# Reading a minibinder's interface with a KTSC domain, one substitution at a time

The target is a bacterial KTSC domain-containing protein: MTDWVYVRSSAIRKVGYESASQRMYIDFNDSDPYYEFYGVPESVFKEFVNADSVGRYYHDYIKDQYDC

The starting design is an 83-residue minibinder: SNESEGERRERLRMARRALSEARRLVSEYKAARAAGSGEESSAVANSVKAQAMATIDRLFNYLLDDEADVLVVLHKIIKEADS

The site runs along a target helix carrying Gly55, Arg56, Tyr58 and His59. Around it lie the target's Ser9 to Ile12 loop, the aromatic rings of Phe28 and Tyr35, and an acidic pair, Asp30 and Asp32. The binder lays its third helix across this surface, with its second helix alongside.

All structures and binding effects here are computed predictions, and none has been measured. Each design makes one substitution in the incumbent, the best binder so far.

## 1. H75A

The binder's His75, in helix 3, hydrogen-bonds to target Tyr58 and rests against both that ring and target Lys63. The predicted affinity with H75A trails the incumbent's by a wide margin. The variant has no reliable modelled pose, but alanine is probably too short to replace either the bond or the packing.

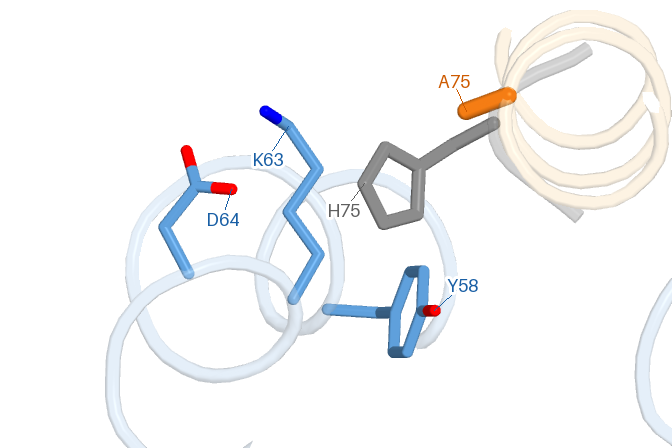
H75A, with the old side chain in gray, the new one in orange, and target Tyr58, Lys63 and Asp64 in blue. These views use one predicted model apiece and draw its polar contacts as dashes; only those that persist from model to model count as bonds in the text.

## 2. H75L

Leucine offers a larger nonpolar replacement for the same histidine beside target Tyr58 and Lys63. Against the target, the H75L variant is predicted to perform worse than the incumbent. Its contacts are uncertain, though leucine may keep some packing while giving up the hydrogen bond.

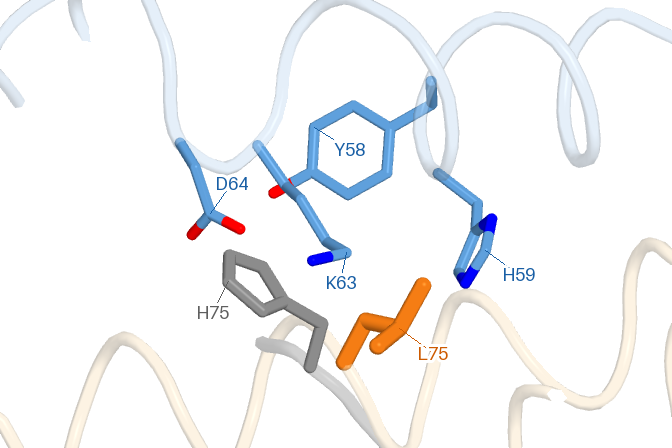
H75L beside target Tyr58, His59, Lys63 and Asp64.

## 3. D69P

Early in binder helix 3, Asp69 hydrogen-bonds to target Ser9 and to the backbone of target Ser10 and Gly55. Summed up briefly, the prediction for D69P is much worse. No dependable pose emerges. Proline cannot reproduce those bonds and tends to distort helices, and either effect could be responsible.

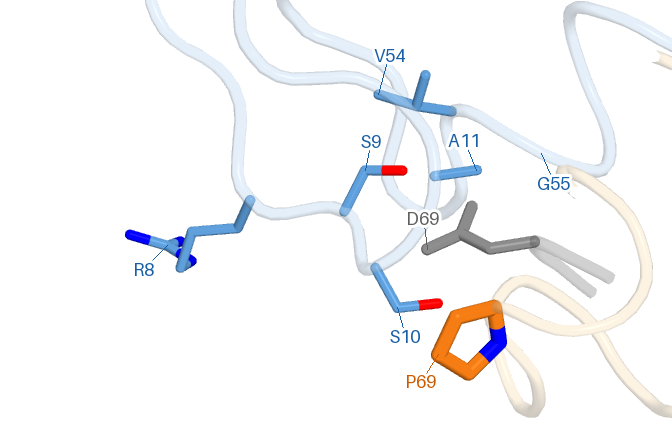
D69P laid onto the incumbent's pose, with target Arg8, Ser9, Ser10, Ala11, Val54 and Gly55.

## 4. H75Q

Glutamine puts a flexible amide where binder His75 meets target Tyr58 and Lys63. The H75Q variant shows far poorer predicted binding. Its placement is unresolved, but the result suggests that being able to form a hydrogen bond is not enough here.

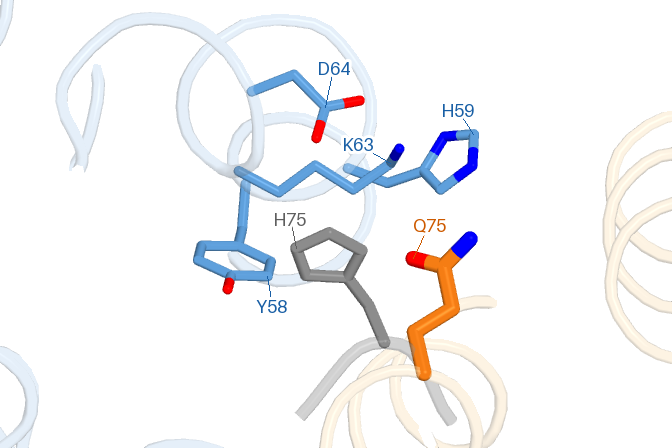
H75Q near target Tyr58, His59, Lys63 and Asp64.

## 5. H75N

Asparagine, a shorter amide, now replaces the histidine that bonds to target Tyr58. The computed affinity with H75N falls below the incumbent's. Asparagine may lack the ring's reach and packing surface, though without a trustworthy pose it is unclear why it costs less than glutamine.

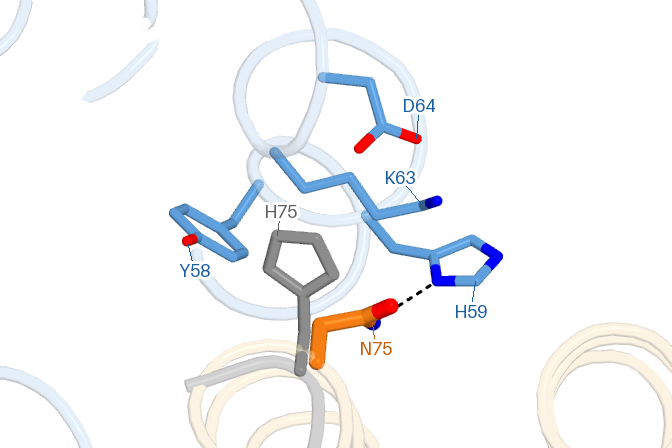
H75N with target Tyr58, His59, Lys63 and Asp64.

## 6. H75F

Phenylalanine keeps a ring at binder position 75, next to target Tyr58 and Lys63, and removes histidine's ring nitrogens. The H75F variant is expected to perform far worse than the incumbent. Its contacts cannot be assigned reliably, but an aromatic ring alone appears insufficient. The starting design remains the incumbent.

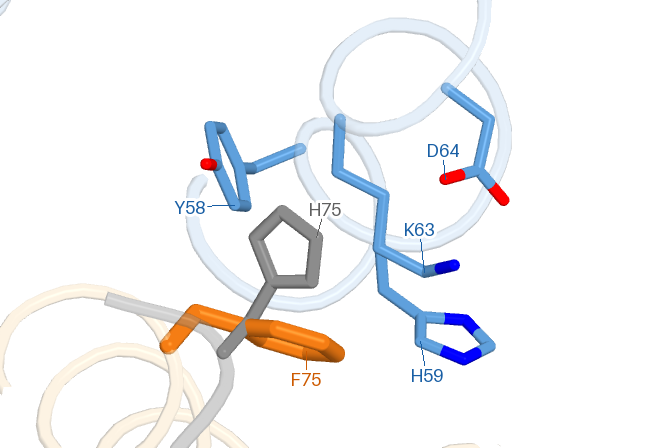
H75F facing target Tyr58, His59, Lys63 and Asp64.

## 7. M53I

Met53, in binder helix 2, only grazes target Lys63 and Asp64. The short verdict on M53I is a much worse prediction. There is no reliable pose, and such light contacts do not explain the loss. One possibility is that isoleucine, which branches close to the backbone, fits this helix less well than flexible methionine.

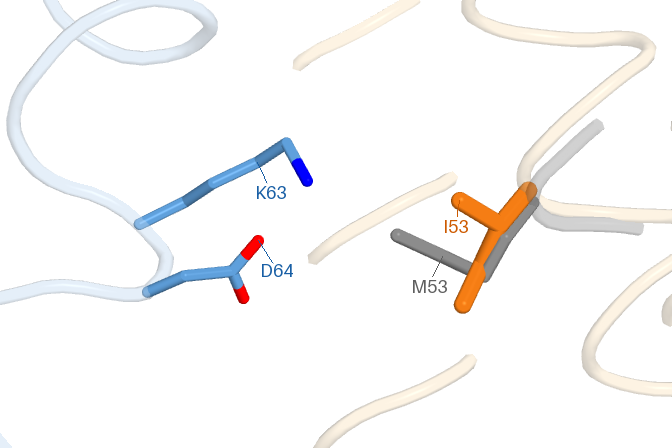
M53I near target Lys63 and Asp64.

## 8. K79L

Lys79, toward the end of binder helix 3, forms a salt bridge with target Asp67. The K79L variant shows far better predicted binding and becomes the incumbent.

Leu79 settles against target Phe28 and Tyr35, and covering those rings is probably worth more than a salt bridge that competes with water. Elsewhere, binder Asp57 gains a salt bridge to target Lys63, and binder Asp69 adds a hydrogen bond to target Ser10 and contact with target Ala11. The binder's Lys76 and Glu80 both let go of target Tyr35.

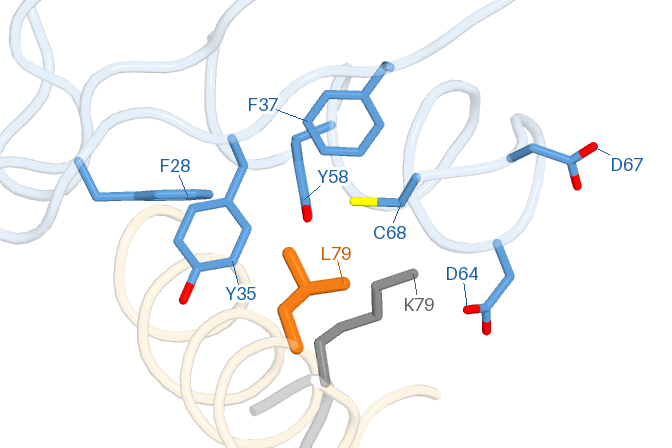
K79L among target Phe28, Tyr35, Phe37, Tyr58, Asp64, Asp67 and Cys68.

## 9. L71Q

Leu71, in binder helix 3, leans on target His59. The affinity predicted for L71Q lags far behind the incumbent's. The modelled pose is uncertain, but a polar amide is plausibly a poor substitute for a nonpolar surface against that ring.

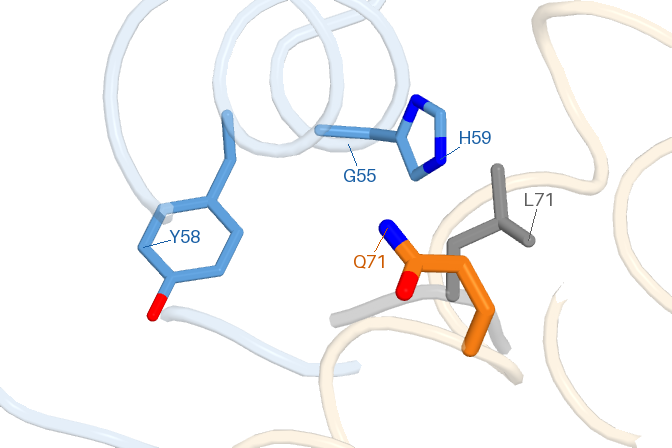
L71Q beside target Gly55, Tyr58 and His59.

## 10. K76R

In binder helix 3, Lys76 lies against target Phe28 and Asp30 and forms salt bridges with target Asp30 and Asp32. The K76R variant is predicted to perform on par with the incumbent. Arginine keeps the Phe28 contact and the Asp30 bridge, trading the Asp32 bridge for a hydrogen bond to the Phe28 backbone. The exchange seems about even, and Lys76 stays.

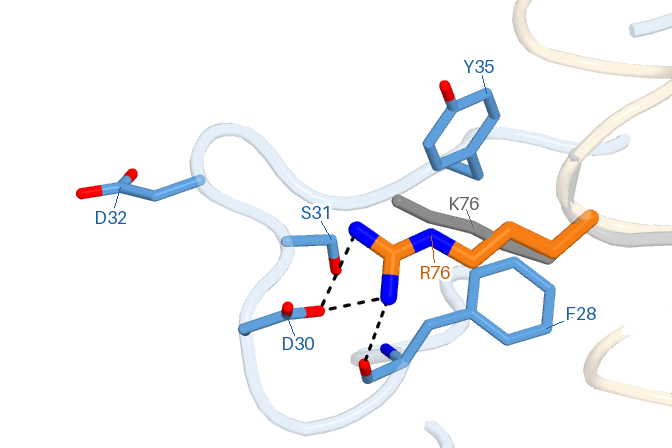
K76R with target Phe28, Asp30, Ser31, Asp32 and Tyr35.

## 11. L79R

Arginine returns a positive charge to binder position 79, where leucine covers target Phe28 and Tyr35. If I had to sum up the prediction for L79R, it would be far worse. No pose is dependable, but the result matches the comparison with lysine: this patch seems to prefer a nonpolar partner to a long, charged one.

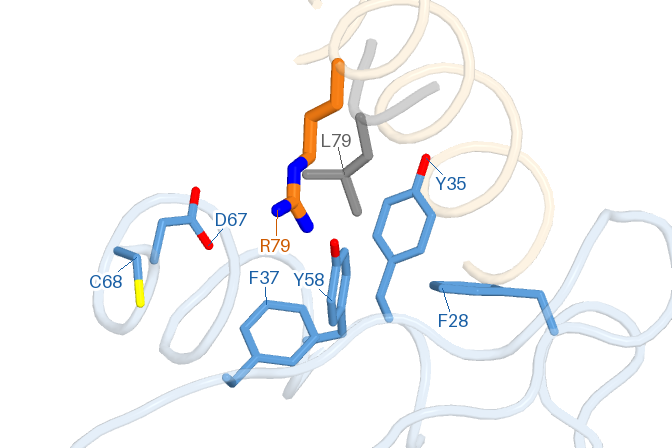
L79R among target Phe28, Tyr35, Phe37, Tyr58, Asp67 and Cys68.

## 12. E80D

Glu80, near the end of binder helix 3, sits close to the like charges of target Asp30 and Asp32. The E80D variant shows better predicted binding, so the substitution joins K79L in the incumbent.

Asp80 remains near both acids, but it hydrogen-bonds to target Tyr35 through side chain and backbone, and binder Lys76 regains contact with that ring. The gain therefore seems to come from a better fit around Tyr35 more than from relief of repulsion.

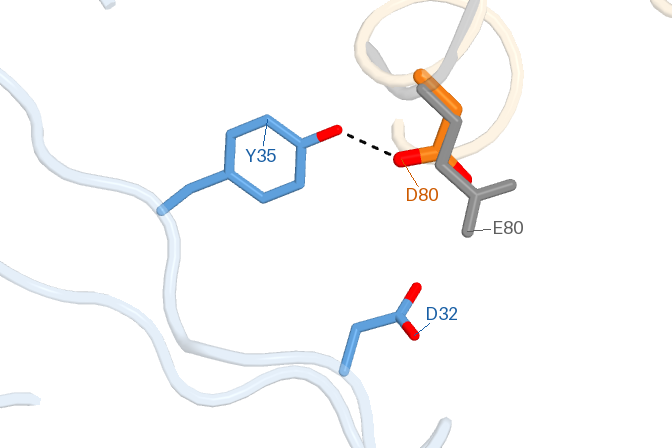
E80D beside target Asp32 and Tyr35.

## 13. D57Q

Asp57, in binder helix 2, hydrogen-bonds to target His59 and pairs with the charge of target Lys63. The modelled affinity with D57Q falls far short of the incumbent's.

Gln57 merely brushes His59. Binder His75 also loses a hydrogen bond it makes to target Asp64 in the incumbent, and binder Lys76 loses its hold on target Asp32 and Tyr35. The penalty may reflect this wider loosening as well as the local change.

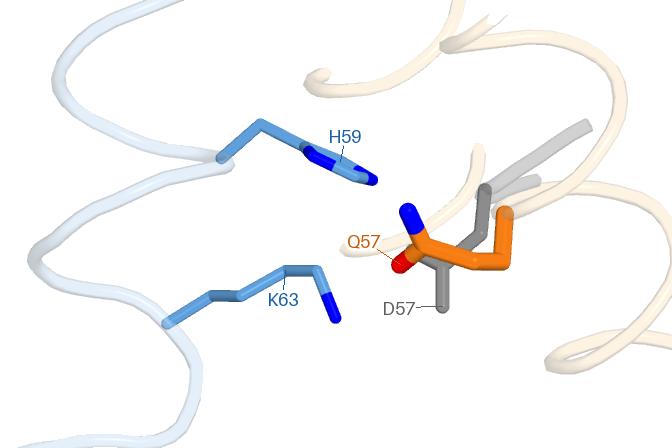
D57Q near target His59 and Lys63.

## 14. F60A

Phe60, in binder helix 2, spreads across target Arg56, His59 and Asp60. The F60A variant is predicted to perform better than the incumbent, and the substitution is carried forward with K79L and E80D.

Ala60 still touches His59 and makes a backbone hydrogen bond to Arg56, although binder Asp65 no longer packs against that arginine. Removing the bulky ring may let the helix sit more comfortably against the target.

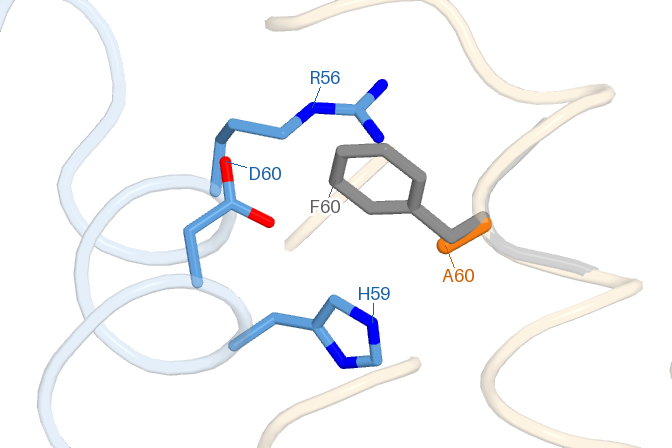
F60A with target Arg56, His59 and Asp60.

## 15. L63D

Leu63, in the loop between binder helices 2 and 3, makes a backbone hydrogen bond to target Arg56. In brief, the computed outcome for L63D is much worse.

Asp63 does form a salt bridge with Arg56. However, binder Asp65 loses its backbone bond and packing with target Ser53, and binder Asp69 loses its bond to the backbone of target Gly55. The new charge pair may pull the start of helix 3 out of position.

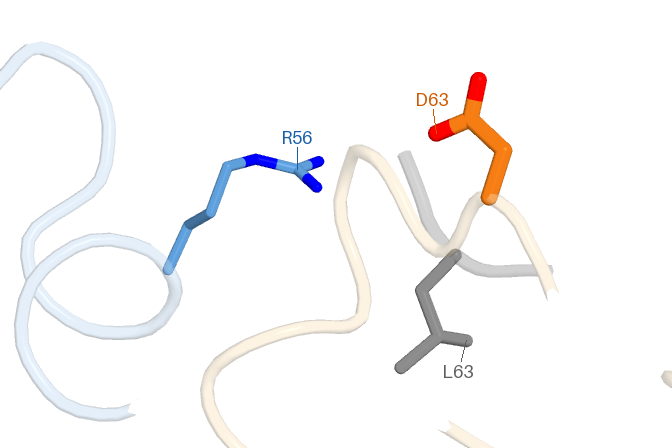
L63D beside target Arg56.

## 16. D57H

Histidine now replaces binder Asp57, the partner of target His59 and Lys63. The D57H variant shows essentially unchanged predicted binding, and Asp57 stays.

Like glutamine, histidine only skims His59, gives up the salt bridge and costs binder His75 its bond to target Asp64. Those losses alone therefore cannot explain D57Q. Here binder Lys76 keeps its contacts, which may matter, but this design also carries F60A, so the comparison is imperfect.

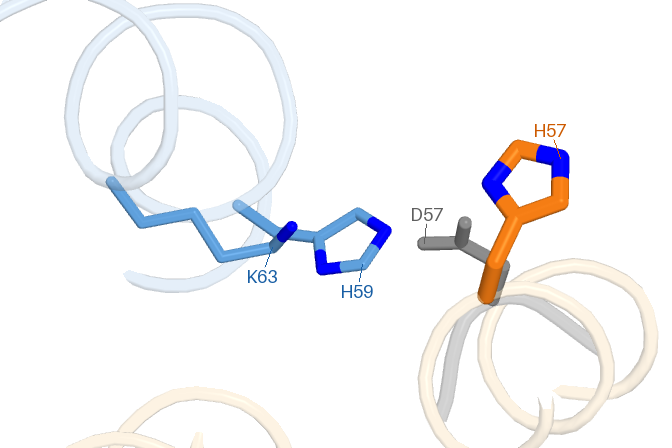
D57H near target His59 and Lys63.

## 17. H75W

In the incumbent, binder His75 hydrogen-bonds to target Tyr58 and Asp64 and lies against target Tyr58 and Lys63. The predicted affinity with H75W roughly equals the incumbent's, so His75 stays.

Trp75 contacts target Tyr58, His59 and Lys63 and hydrogen-bonds to His59. Binder Ser83 gains a bond to target Tyr35 as binder Asp80 loses its backbone bond there, and binder Met53 and Asp69 slip away from target Lys63 and Ala11, respectively. Tryptophan may be tolerated because, like histidine, it combines a ring with a hydrogen-bonding nitrogen. The other substitutions at this position were made in the starting design, however, so the improved background could also contribute.

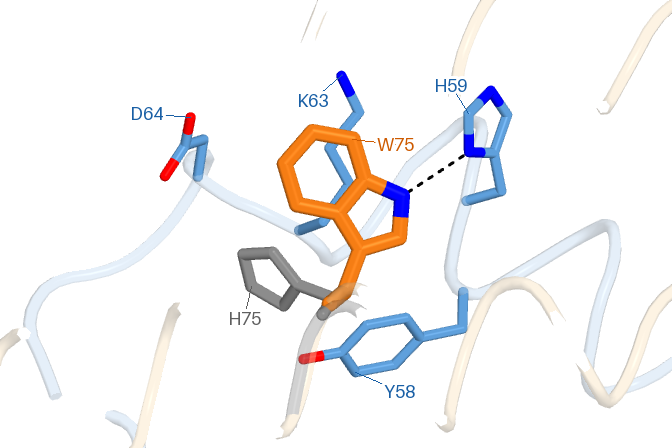
H75W beside target Tyr58, His59, Lys63 and Asp64.

## The best design and what the target wants

The best design carries F60A, K79L and E80D: SNESEGERRERLRMARRALSEARRLVSEYKAARAAGSGEESSAVANSVKAQAMATIDRLANYLLDDEADVLVVLHKIILDADS

It is predicted to bind far better than the start, and its interface is modelled with confidence.

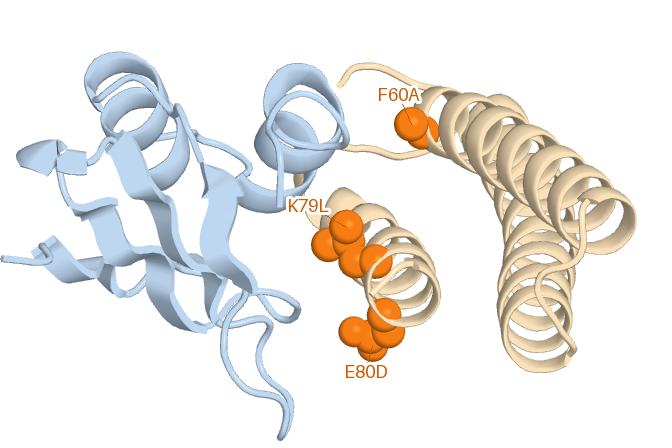
The whole final complex, with the target in pale blue, the binder in pale orange, and the side chains changed by F60A, K79L and E80D as orange spheres.

The predictions favor a nonpolar face on binder helix 3, with leucine at 79 against target Phe28 and Tyr35 and leucine at 71 against target His59. Binder Ala68 and Val72 complete that face in the model, though neither was varied. On helix 2, alanine is preferred to phenylalanine at 60, and methionine to isoleucine at 53.

Around this core, the predictions favor well-placed polar groups on the binder: aspartate at 69 for the target's Ser9 loop, a hydrogen-bonding ring at 75 beside target Tyr58, lysine or arginine at 76 facing target Asp30, and aspartate at 80 for target Tyr35. Binder position 57 accepts aspartate or histidine.

The choices they disfavor are a positive charge at 79, glutamine at 57 or 71, proline at 69, and small, amide or purely nonpolar side chains at 75. Aspartate at 63 is also one to avoid, since its new salt bridge comes with the loss of neighboring backbone bonds.